The target is a Crp/Fnr family transcriptional regulator from Bacillota.

Target sequence: MHNPLFQNILPEDIPVMLKRLHAYTKSYPKEEYIRHAGDPADFIGIVESGSIHVLQDDYYGNRNITASISEGSLFGEAFVCAGIPHLPVDIVAAEDCNIMFLNGKKLLNTCDNGCEFHHTLIRNLLGIVAQNNMYLNQKIKYTSRKTTREKLMAYLTDQAKMKGSNDFTISFNRQELADYLGVERSAMSAELGKLTKLGILQTQRSHFTLLKPLD

Starting binder sequence: SSEFERVLVQYKSLARQYSFARGDGDRKRQRELAAQILDVLDKLIEASLKDGMTYAELLQAAVAKLFQ

Predicted complex (target, then binder):
Amino acid sequence: MHNPLFQNILPEDIPVMLKRLHAYTKSYPKEEYIRHAGDPADFIGIVESGSIHVLQDDYYGNRNITASISEGSLFGEAFVCAGIPHLPVDIVAAEDCNIMFLNGKKLLNTCDNGCEFHHTLIRNLLGIVAQNNMYLNQKIKYTSRKTTREKLMAYLTDQAKMKGSNDFTISFNRQELADYLGVERSAMSAELGKLTKLGILQTQRSHFTLLKPLD
Amino acid sequence: SSEFERVLVQYKSLARQYSFARGDGDRKRQRELAAQILDVLDKLIEASLKDGMTYAELLQAAVAKLFQ
Repeated sequence: MHNPLFQNILPEDIPVMLKRLHAYTKSYPKEEYIRHAGDPADFIGIVESGSIHVLQDDYYGNRNITASISEGSLFGEAFVCAGIPHLPVDIVAAEDCNIMFLNGKKLLNTCDNGCEFHHTLIRNLLGIVAQNNMYLNQKIKYTSRKTTREKLMAYLTDQAKMKGSNDFTISFNRQELADYLGVERSAMSAELGKLTKLGILQTQRSHFTLLKPLD
Repeated sequence: SSEFERVLVQYKSLARQYSFARGDGDRKRQRELAAQILDVLDKLIEASLKDGMTYAELLQAAVAKLFQ
């Protein structure tokens, strides 16, 4: 079994660990509810095969998919780590799937024998939550902007601040930057051209010079 | 404890550097920082356990202080 939660755990420790965590696997056909909002948030789920959707109602009562989680990834860990006692979301099989469940309470209990794998599990779990938080913060920052221009200027302004210069180079090429910002490459290139004509910036390949603020 | 707070500051500095490396597209730097972040998280766990915190208290404190 390979997933980020079990990283660096000795193979001979895996069976003991799974027993301690009361691990079990269950299969769900497409569209079957795995968990409902209000259910106890006392588990970590690992998608062994297939995928799941996380659903939440909007203010009109429409069901929205807020996350899609595929093979090798976790769900439910954020609620366990945050100490949230009941799920605020529904969890539904997006396709036929197999899910391994781990008992969240057993994961959080200190091992009496000073188990090294338990320490490794907690480090891995903390790393997963930290990494998800860093990824989500970046994505929200740019995707919450409405236009390609707004996304570009927010990004380039941040790069200038972080690099301490209005004259800088990034490691992204045009396609990679477009993917990172969640925009079409052609639209981004057209917008960079417009900003250049307005004298707001200059750019060549991955090099940028910010000339004046957009206002 | 003062060690917990010192390690927390170290984590936040590395997390900011990681976010910057990711925004830059620097995959090599991202991997280097990820390794350093894991080491700091290990130190955070060690400091928390020395302070008598449970894993639950540690994780809740980390979520409250690291991810805000």

Every structure and binding outcome described here is computed rather than measured.

The first trial makes the mutation S19→N in helix 1 of the starting binder, and predicted binding is unchanged. Both residues make a hydrogen bond to target Q138 through the binder's backbone, an interaction that needs no particular side chain. The starting binder remains the template, the best design so far, on which the next mutation is made.

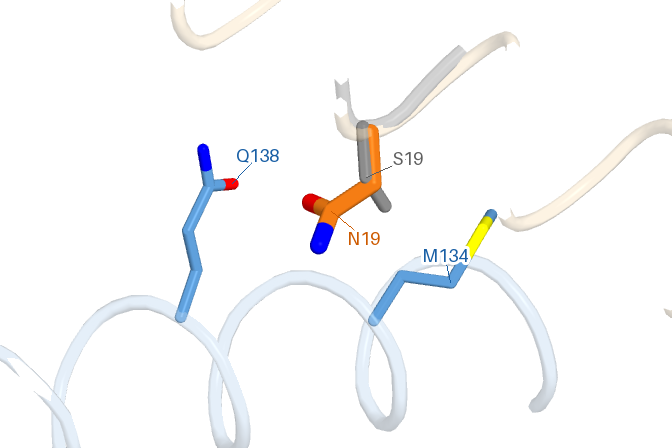
Binder S19→N beside target M134 and Q138, with the old side chain in gray, the new one in orange and target residues in blue. The close-ups each come from a single predicted structure, whose polar contacts are dashed; the description keeps to bonds found in a majority of the models.

Trial 2 places D42→Y in helix 2, and predicted affinity falls steeply. Binder D42 hydrogen-bonds to target H119 and lies against target R123, with which it forms a salt bridge. The tyrosine variant cannot be placed reliably on the target, so its contacts are unknown. Losing the negative charge opposite the arginine is a likely cause, although the bulk of the ring may also contribute. D42 is retained.

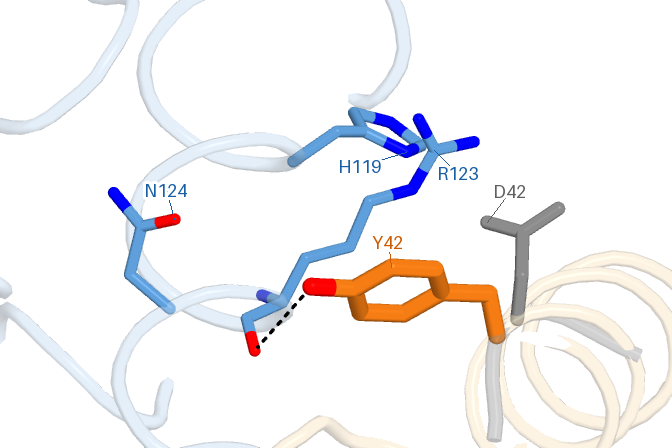
Binder D42→Y with target H119, R123 and N124.

In trial 3, R16→W in helix 1 leaves predicted binding about the same. The arginine has no consistent partner on the target, and the tryptophan only grazes target M162. A large hydrophobic side chain generally pays off when it is buried, and this one seems to find too little surface to cover. The template stands.

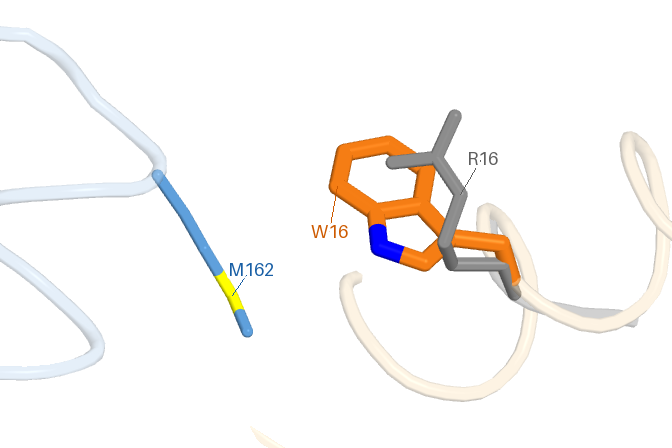
Binder R16→W near target M162.

Trial 4 introduces G25→Y in the loop after helix 1, giving a poorer predicted binder. The glycine lies just within reach of target S171 and F172, whose backbone is hydrogen-bonded to that of binder D24. No dependable model of the complex emerges with tyrosine. Glycine fits tight spaces and adopts backbone angles that other residues resist, so replacing it may disturb the neighboring bonds. The template keeps G25.

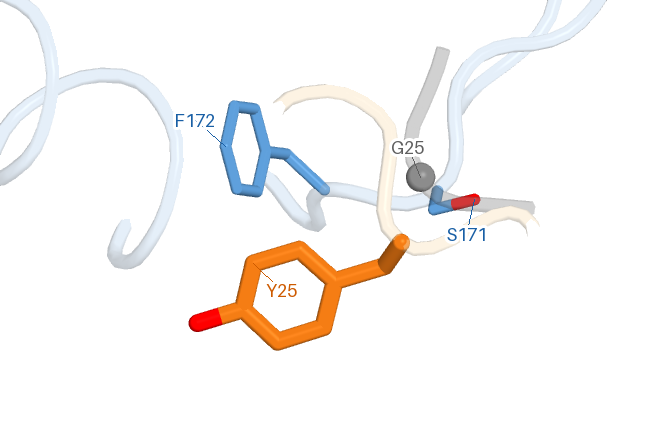
Binder G25→Y with target S171 and F172.

The mutation in trial 5, F67→N in helix 3, is predicted to improve binding greatly. The phenylalanine rests on target V129, A130 and N133, whereas the asparagine only brushes target N133 and N137. Helix 1 of the binder also changes partners. Its Y11 gains packing and a hydrogen bond to the backbone at target L126, and its K12 meets target M134. Meanwhile binder Y18 leaves M134, and binder S19 and R22 lose contacts with target Q138.

One reading is that the bulky ring keeps the rest of the binder from settling well, while a smaller, polar side chain suits the nearby target asparagines. A residue can look well packed and still be a liability to the interface as a whole. The N67 variant becomes the template.

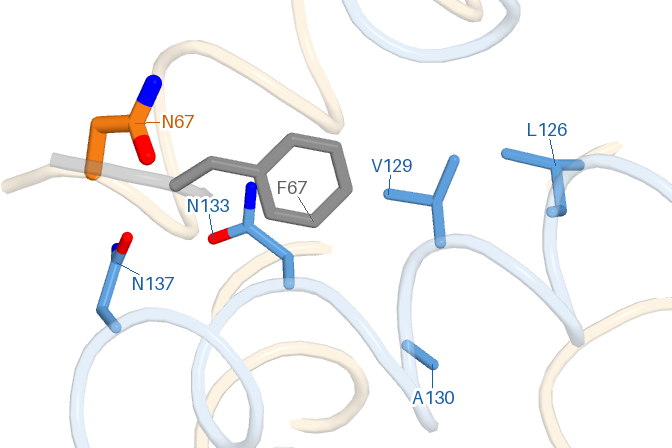
Binder F67→N with target L126, V129, A130, N133 and N137.

Trial 6 makes Y55→V in helix 3, and the variant is predicted to bind much more weakly. The tyrosine lies against target H118 and I122. Valine keeps I122 and touches target L108 but loses H118, and binder Y11 and K12 also lose packing, despite some new contacts elsewhere. The short, branched side chain probably cannot fill the space that the aromatic ring covers. Y55 stays.

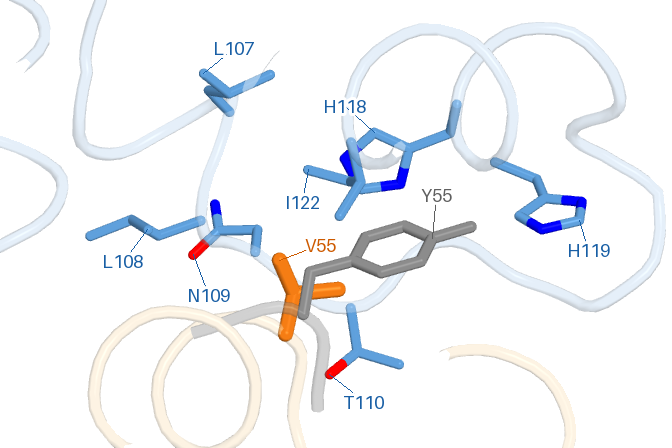
Binder Y55→V among target residues including L108, H118 and I122.

With Y11→F in helix 1, trial 7 shows no appreciable change in predicted affinity. Removing the hydroxyl removes the hydrogen bonds to the backbone of target L126 and A130, and the ring now packs against A130 without L126. Those bonds may contribute little, since a hydroxyl must give up water to form them, or new contacts such as binder L59 with target I122 may compensate. The mutation is not carried forward.

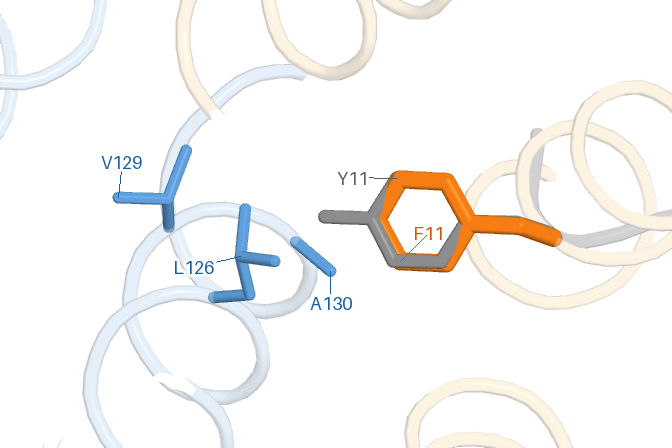
Binder Y11→F with target L126, V129 and A130.

Trial 8 tests Y18→E, also in helix 1, and predicted binding is reduced. The tyrosine leans on target Q131, while the glutamate finds no lasting contact. Binder R22, a helical turn away, also loses its hydrogen bond to target N132. The broad ring seems to suit this surface better than a carboxylate, which is costly to remove from water. The template retains Y18.

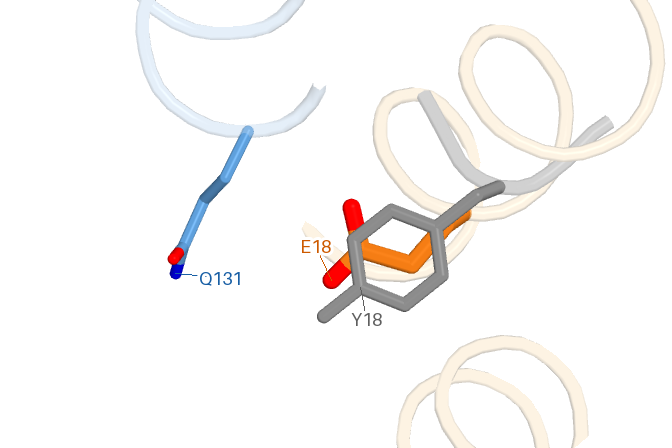
Binder Y18→E beside target Q131.

In trial 9, L44→Y in helix 2 yields an equally good predicted binder. The leucine scarcely reaches target L126, and the tyrosine packs against it. However, binder Y11, I45 and L58 all lose their packing on that same leucine. The larger residue appears to redistribute contact around L126 with no net benefit, and the template is unaltered.

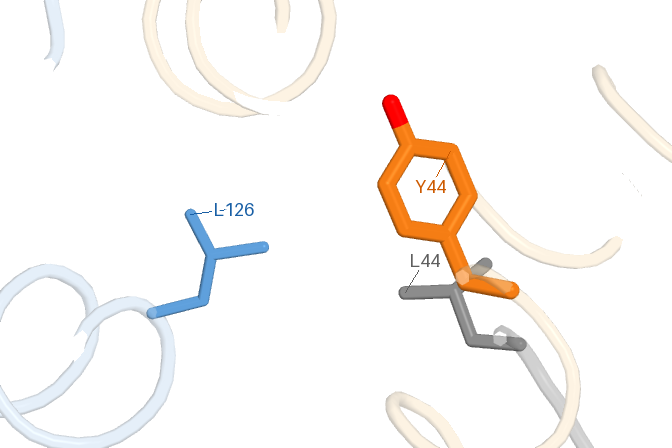
Binder L44→Y beside target L126.

Trial 10, R22→F in helix 1, is predicted to impair binding. The arginine lies along target Y135 and hydrogen-bonds to target N132 and the backbone of Q131. Phenylalanine keeps Y135 and adds target Y180, but its ring cannot supply those bonds. Binder D24 also loses a hydrogen bond to the backbone of target S171. Extra aromatic packing apparently does not repay the lost polar interactions, so R22 remains.

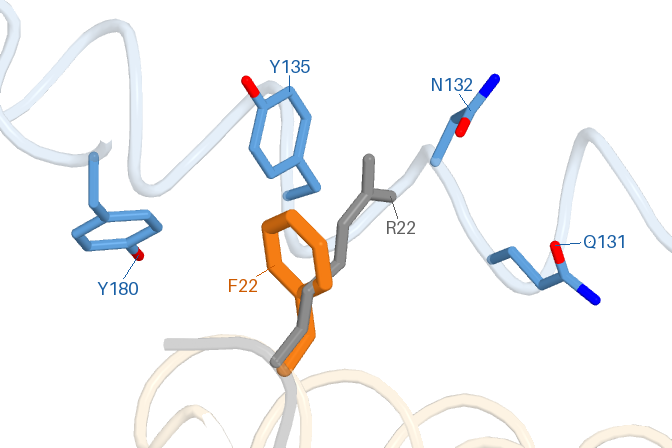
Binder R22→F with target Q131, N132, Y135 and Y180.

Trial 11 makes L41→A in helix 2, and predicted affinity rises. Alanine touches the same target residues as leucine, R123 and L126, so the differences lie elsewhere. Binder L38 now meets target R123, binder I45 meets target I122, and binder S19 exchanges packing on target Y135 for a hydrogen bond to Q138. Binder L58 loses its contact with L126. The smaller side chain plausibly lets helix 2 sit more snugly against the target helix. This variant, carrying A41 and N67, is the new template.

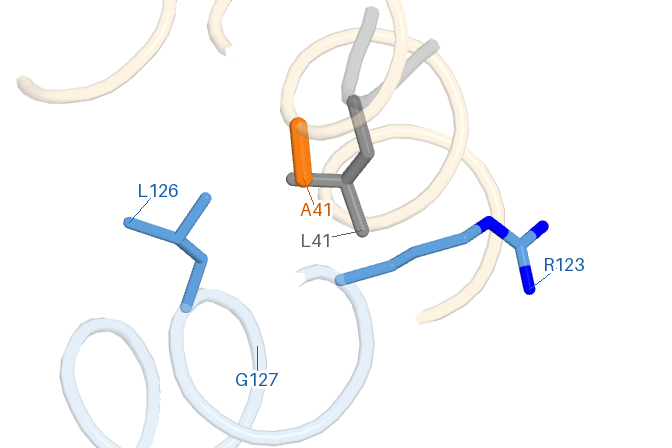
Binder L41→A with target R123, L126 and G127.

Trial 12 repeats Y11→F on this template, and predicted binding is again unchanged. The phenylalanine preserves packing against target L126 and A130 while giving up the hydrogen bonds to their backbone. The same result in two backgrounds strengthens the inference that the hydroxyl is dispensable, although neither trial tests the need for the ring. Y11 is kept.

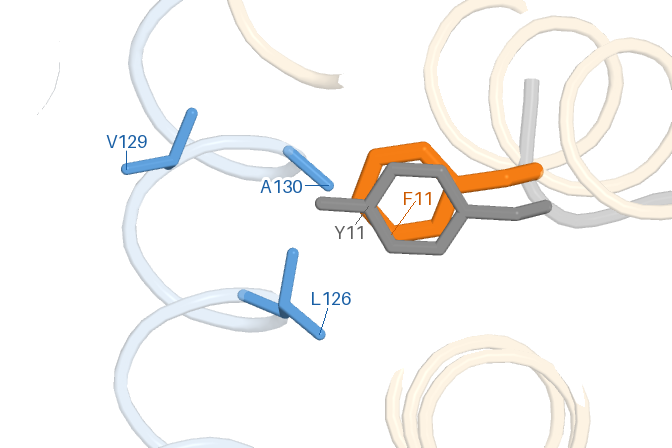
Binder Y11→F on the A41 template, with target L126, V129 and A130.

In trial 13, F20→H in helix 1 is predicted to bind about as tightly as the template. Histidine rests against target M162 just as phenylalanine does. This contact seems to tolerate a smaller, more polar ring, but the template keeps F20.

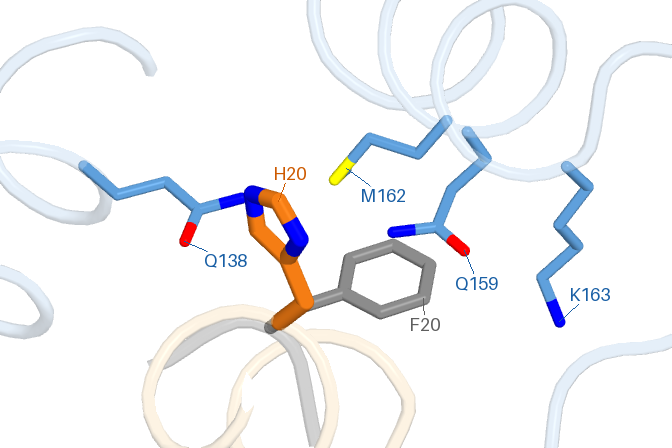
Binder F20→H with target Q138, Q159, M162 and K163.

Trial 14 introduces A62→T in helix 3, and predicted affinity holds level. Threonine turns alanine's glancing contact with target L126 into fuller packing. Other binder residues already cover that leucine, which may be why further contact adds so little. The mutation is set aside.

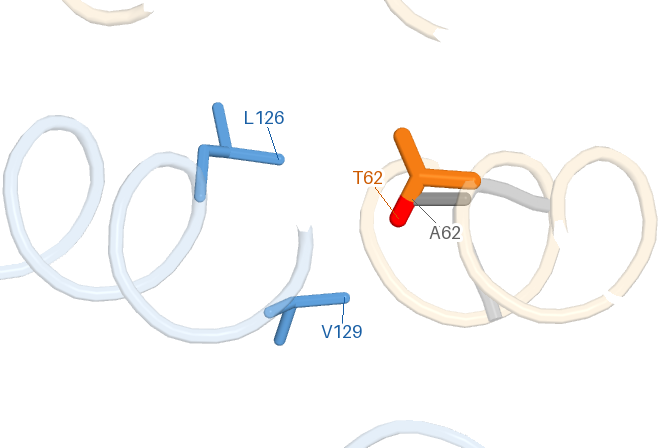
Binder A62→T with target L126 and V129.

Trial 15 returns to helix 1 with F20→N, which has little effect on predicted binding. Asparagine maintains the contact with target M162 despite having no ring. Aromatic character therefore appears unnecessary at this position, and the template does not change.

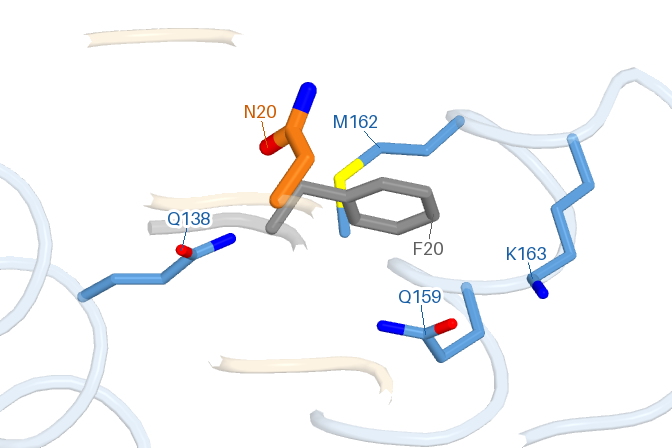
Binder F20→N with target Q138, Q159, M162 and K163.

At the same position, F20→W in trial 16 gives neither a better nor a poorer predicted binder. Tryptophan also lies against target M162 and gains no new partner, while binder Y11 loses its hydrogen bond to the backbone of target A130. With histidine, asparagine and tryptophan all matching phenylalanine, the site seems open enough to accept varied sizes and polarities. F20 stays.

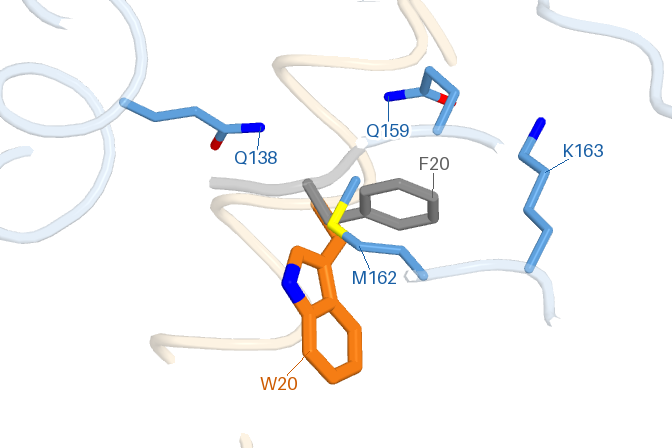
Binder F20→W with target Q138, Q159, M162 and K163.

Trial 17 makes Q60→H in helix 3, and predicted binding is essentially unchanged. Both residues touch target G83 and form a backbone-to-backbone hydrogen bond with target C81. Histidine adds packing on target A82 to no evident benefit, perhaps because the shared backbone bond matters more than the side chain. The template keeps Q60.

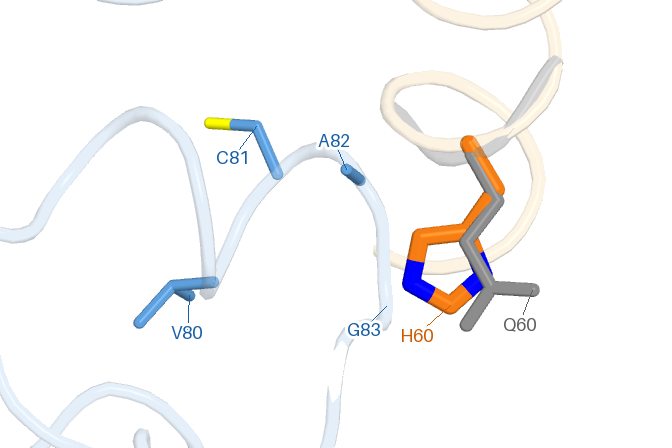
Binder Q60→H with target V80, C81, A82 and G83.

In trial 18, the variant with S19→A in helix 1 is predicted to bind more tightly. In the template, the serine touches target M134 and hydrogen-bonds to target Q138. Alanine gives up that bond and packs against both M134 and Y135 of the target. A methyl group probably suits these largely nonpolar neighbors better than a hydroxyl does, and alanine also favors helix formation. Asparagine offers neither advantage, which fits its neutral result on the starting binder. The mutation is carried forward.

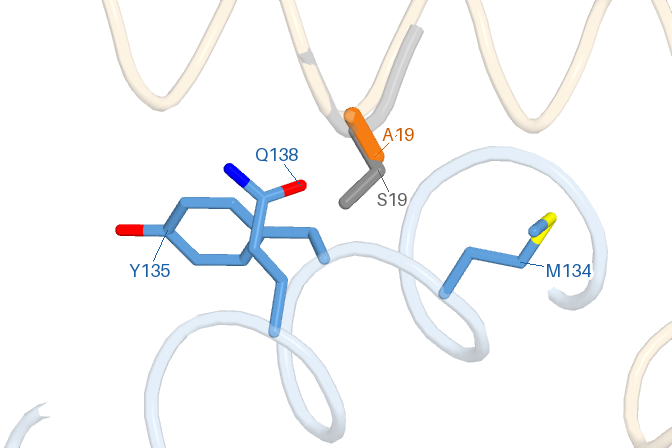
Binder S19→A with target M134, Y135 and Q138.

The best design of the series combines S19→A, L41→A and F67→N. It is a far better predicted binder than the starting sequence, and its interface is modelled with confidence.

Final binder sequence: SSEFERVLVQYKSLARQYAFARGDGDRKRQRELAAQILDVADKLIEASLKDGMTYAELLQAAVAKLNQ

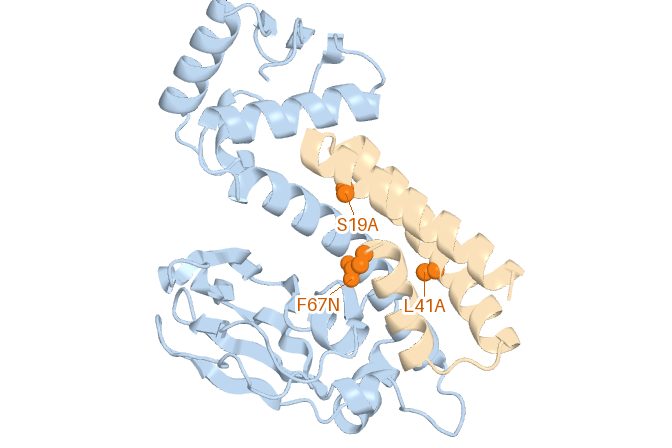
The whole final complex, with the target in pale blue, the binder in pale orange and the side chains changed by S19→A, L41→A and F67→N as orange spheres.

The predictions favor a binder that covers the target's helical stretch from H118 to Y135 with a mixture of charged and aromatic side chains. On the binder, these are an aspartate at 42 for target H119 and R123, an arginine at 22 for target Q131, N132 and Y135, a tyrosine at 18 for target Q131, and a tyrosine at 55 for target H118 and I122. Glycine is preferred to tyrosine at binder position 25, beside D24, which pairs with the target backbone at S171 and F172 and forms a salt bridge with target K163. Binder I45, L59 and V63 add hydrophobic packing in the model, although no trial tests them.

Elsewhere the predictions favor modest side chains: alanine at binder positions 19 and 41, and asparagine at 67, which hydrogen-bonds to target N133 in the final model. Binder position 20 is permissive, the hydroxyl of Y11 appears optional, and extra packing from 44, 60 or 62 brings no predicted gain. The changes to avoid are aromatic rings in place of the charges at 22 and 42, a short or acidic residue in place of the tyrosines at 55 and 18 respectively, and bulky side chains at 25, 41 and 67.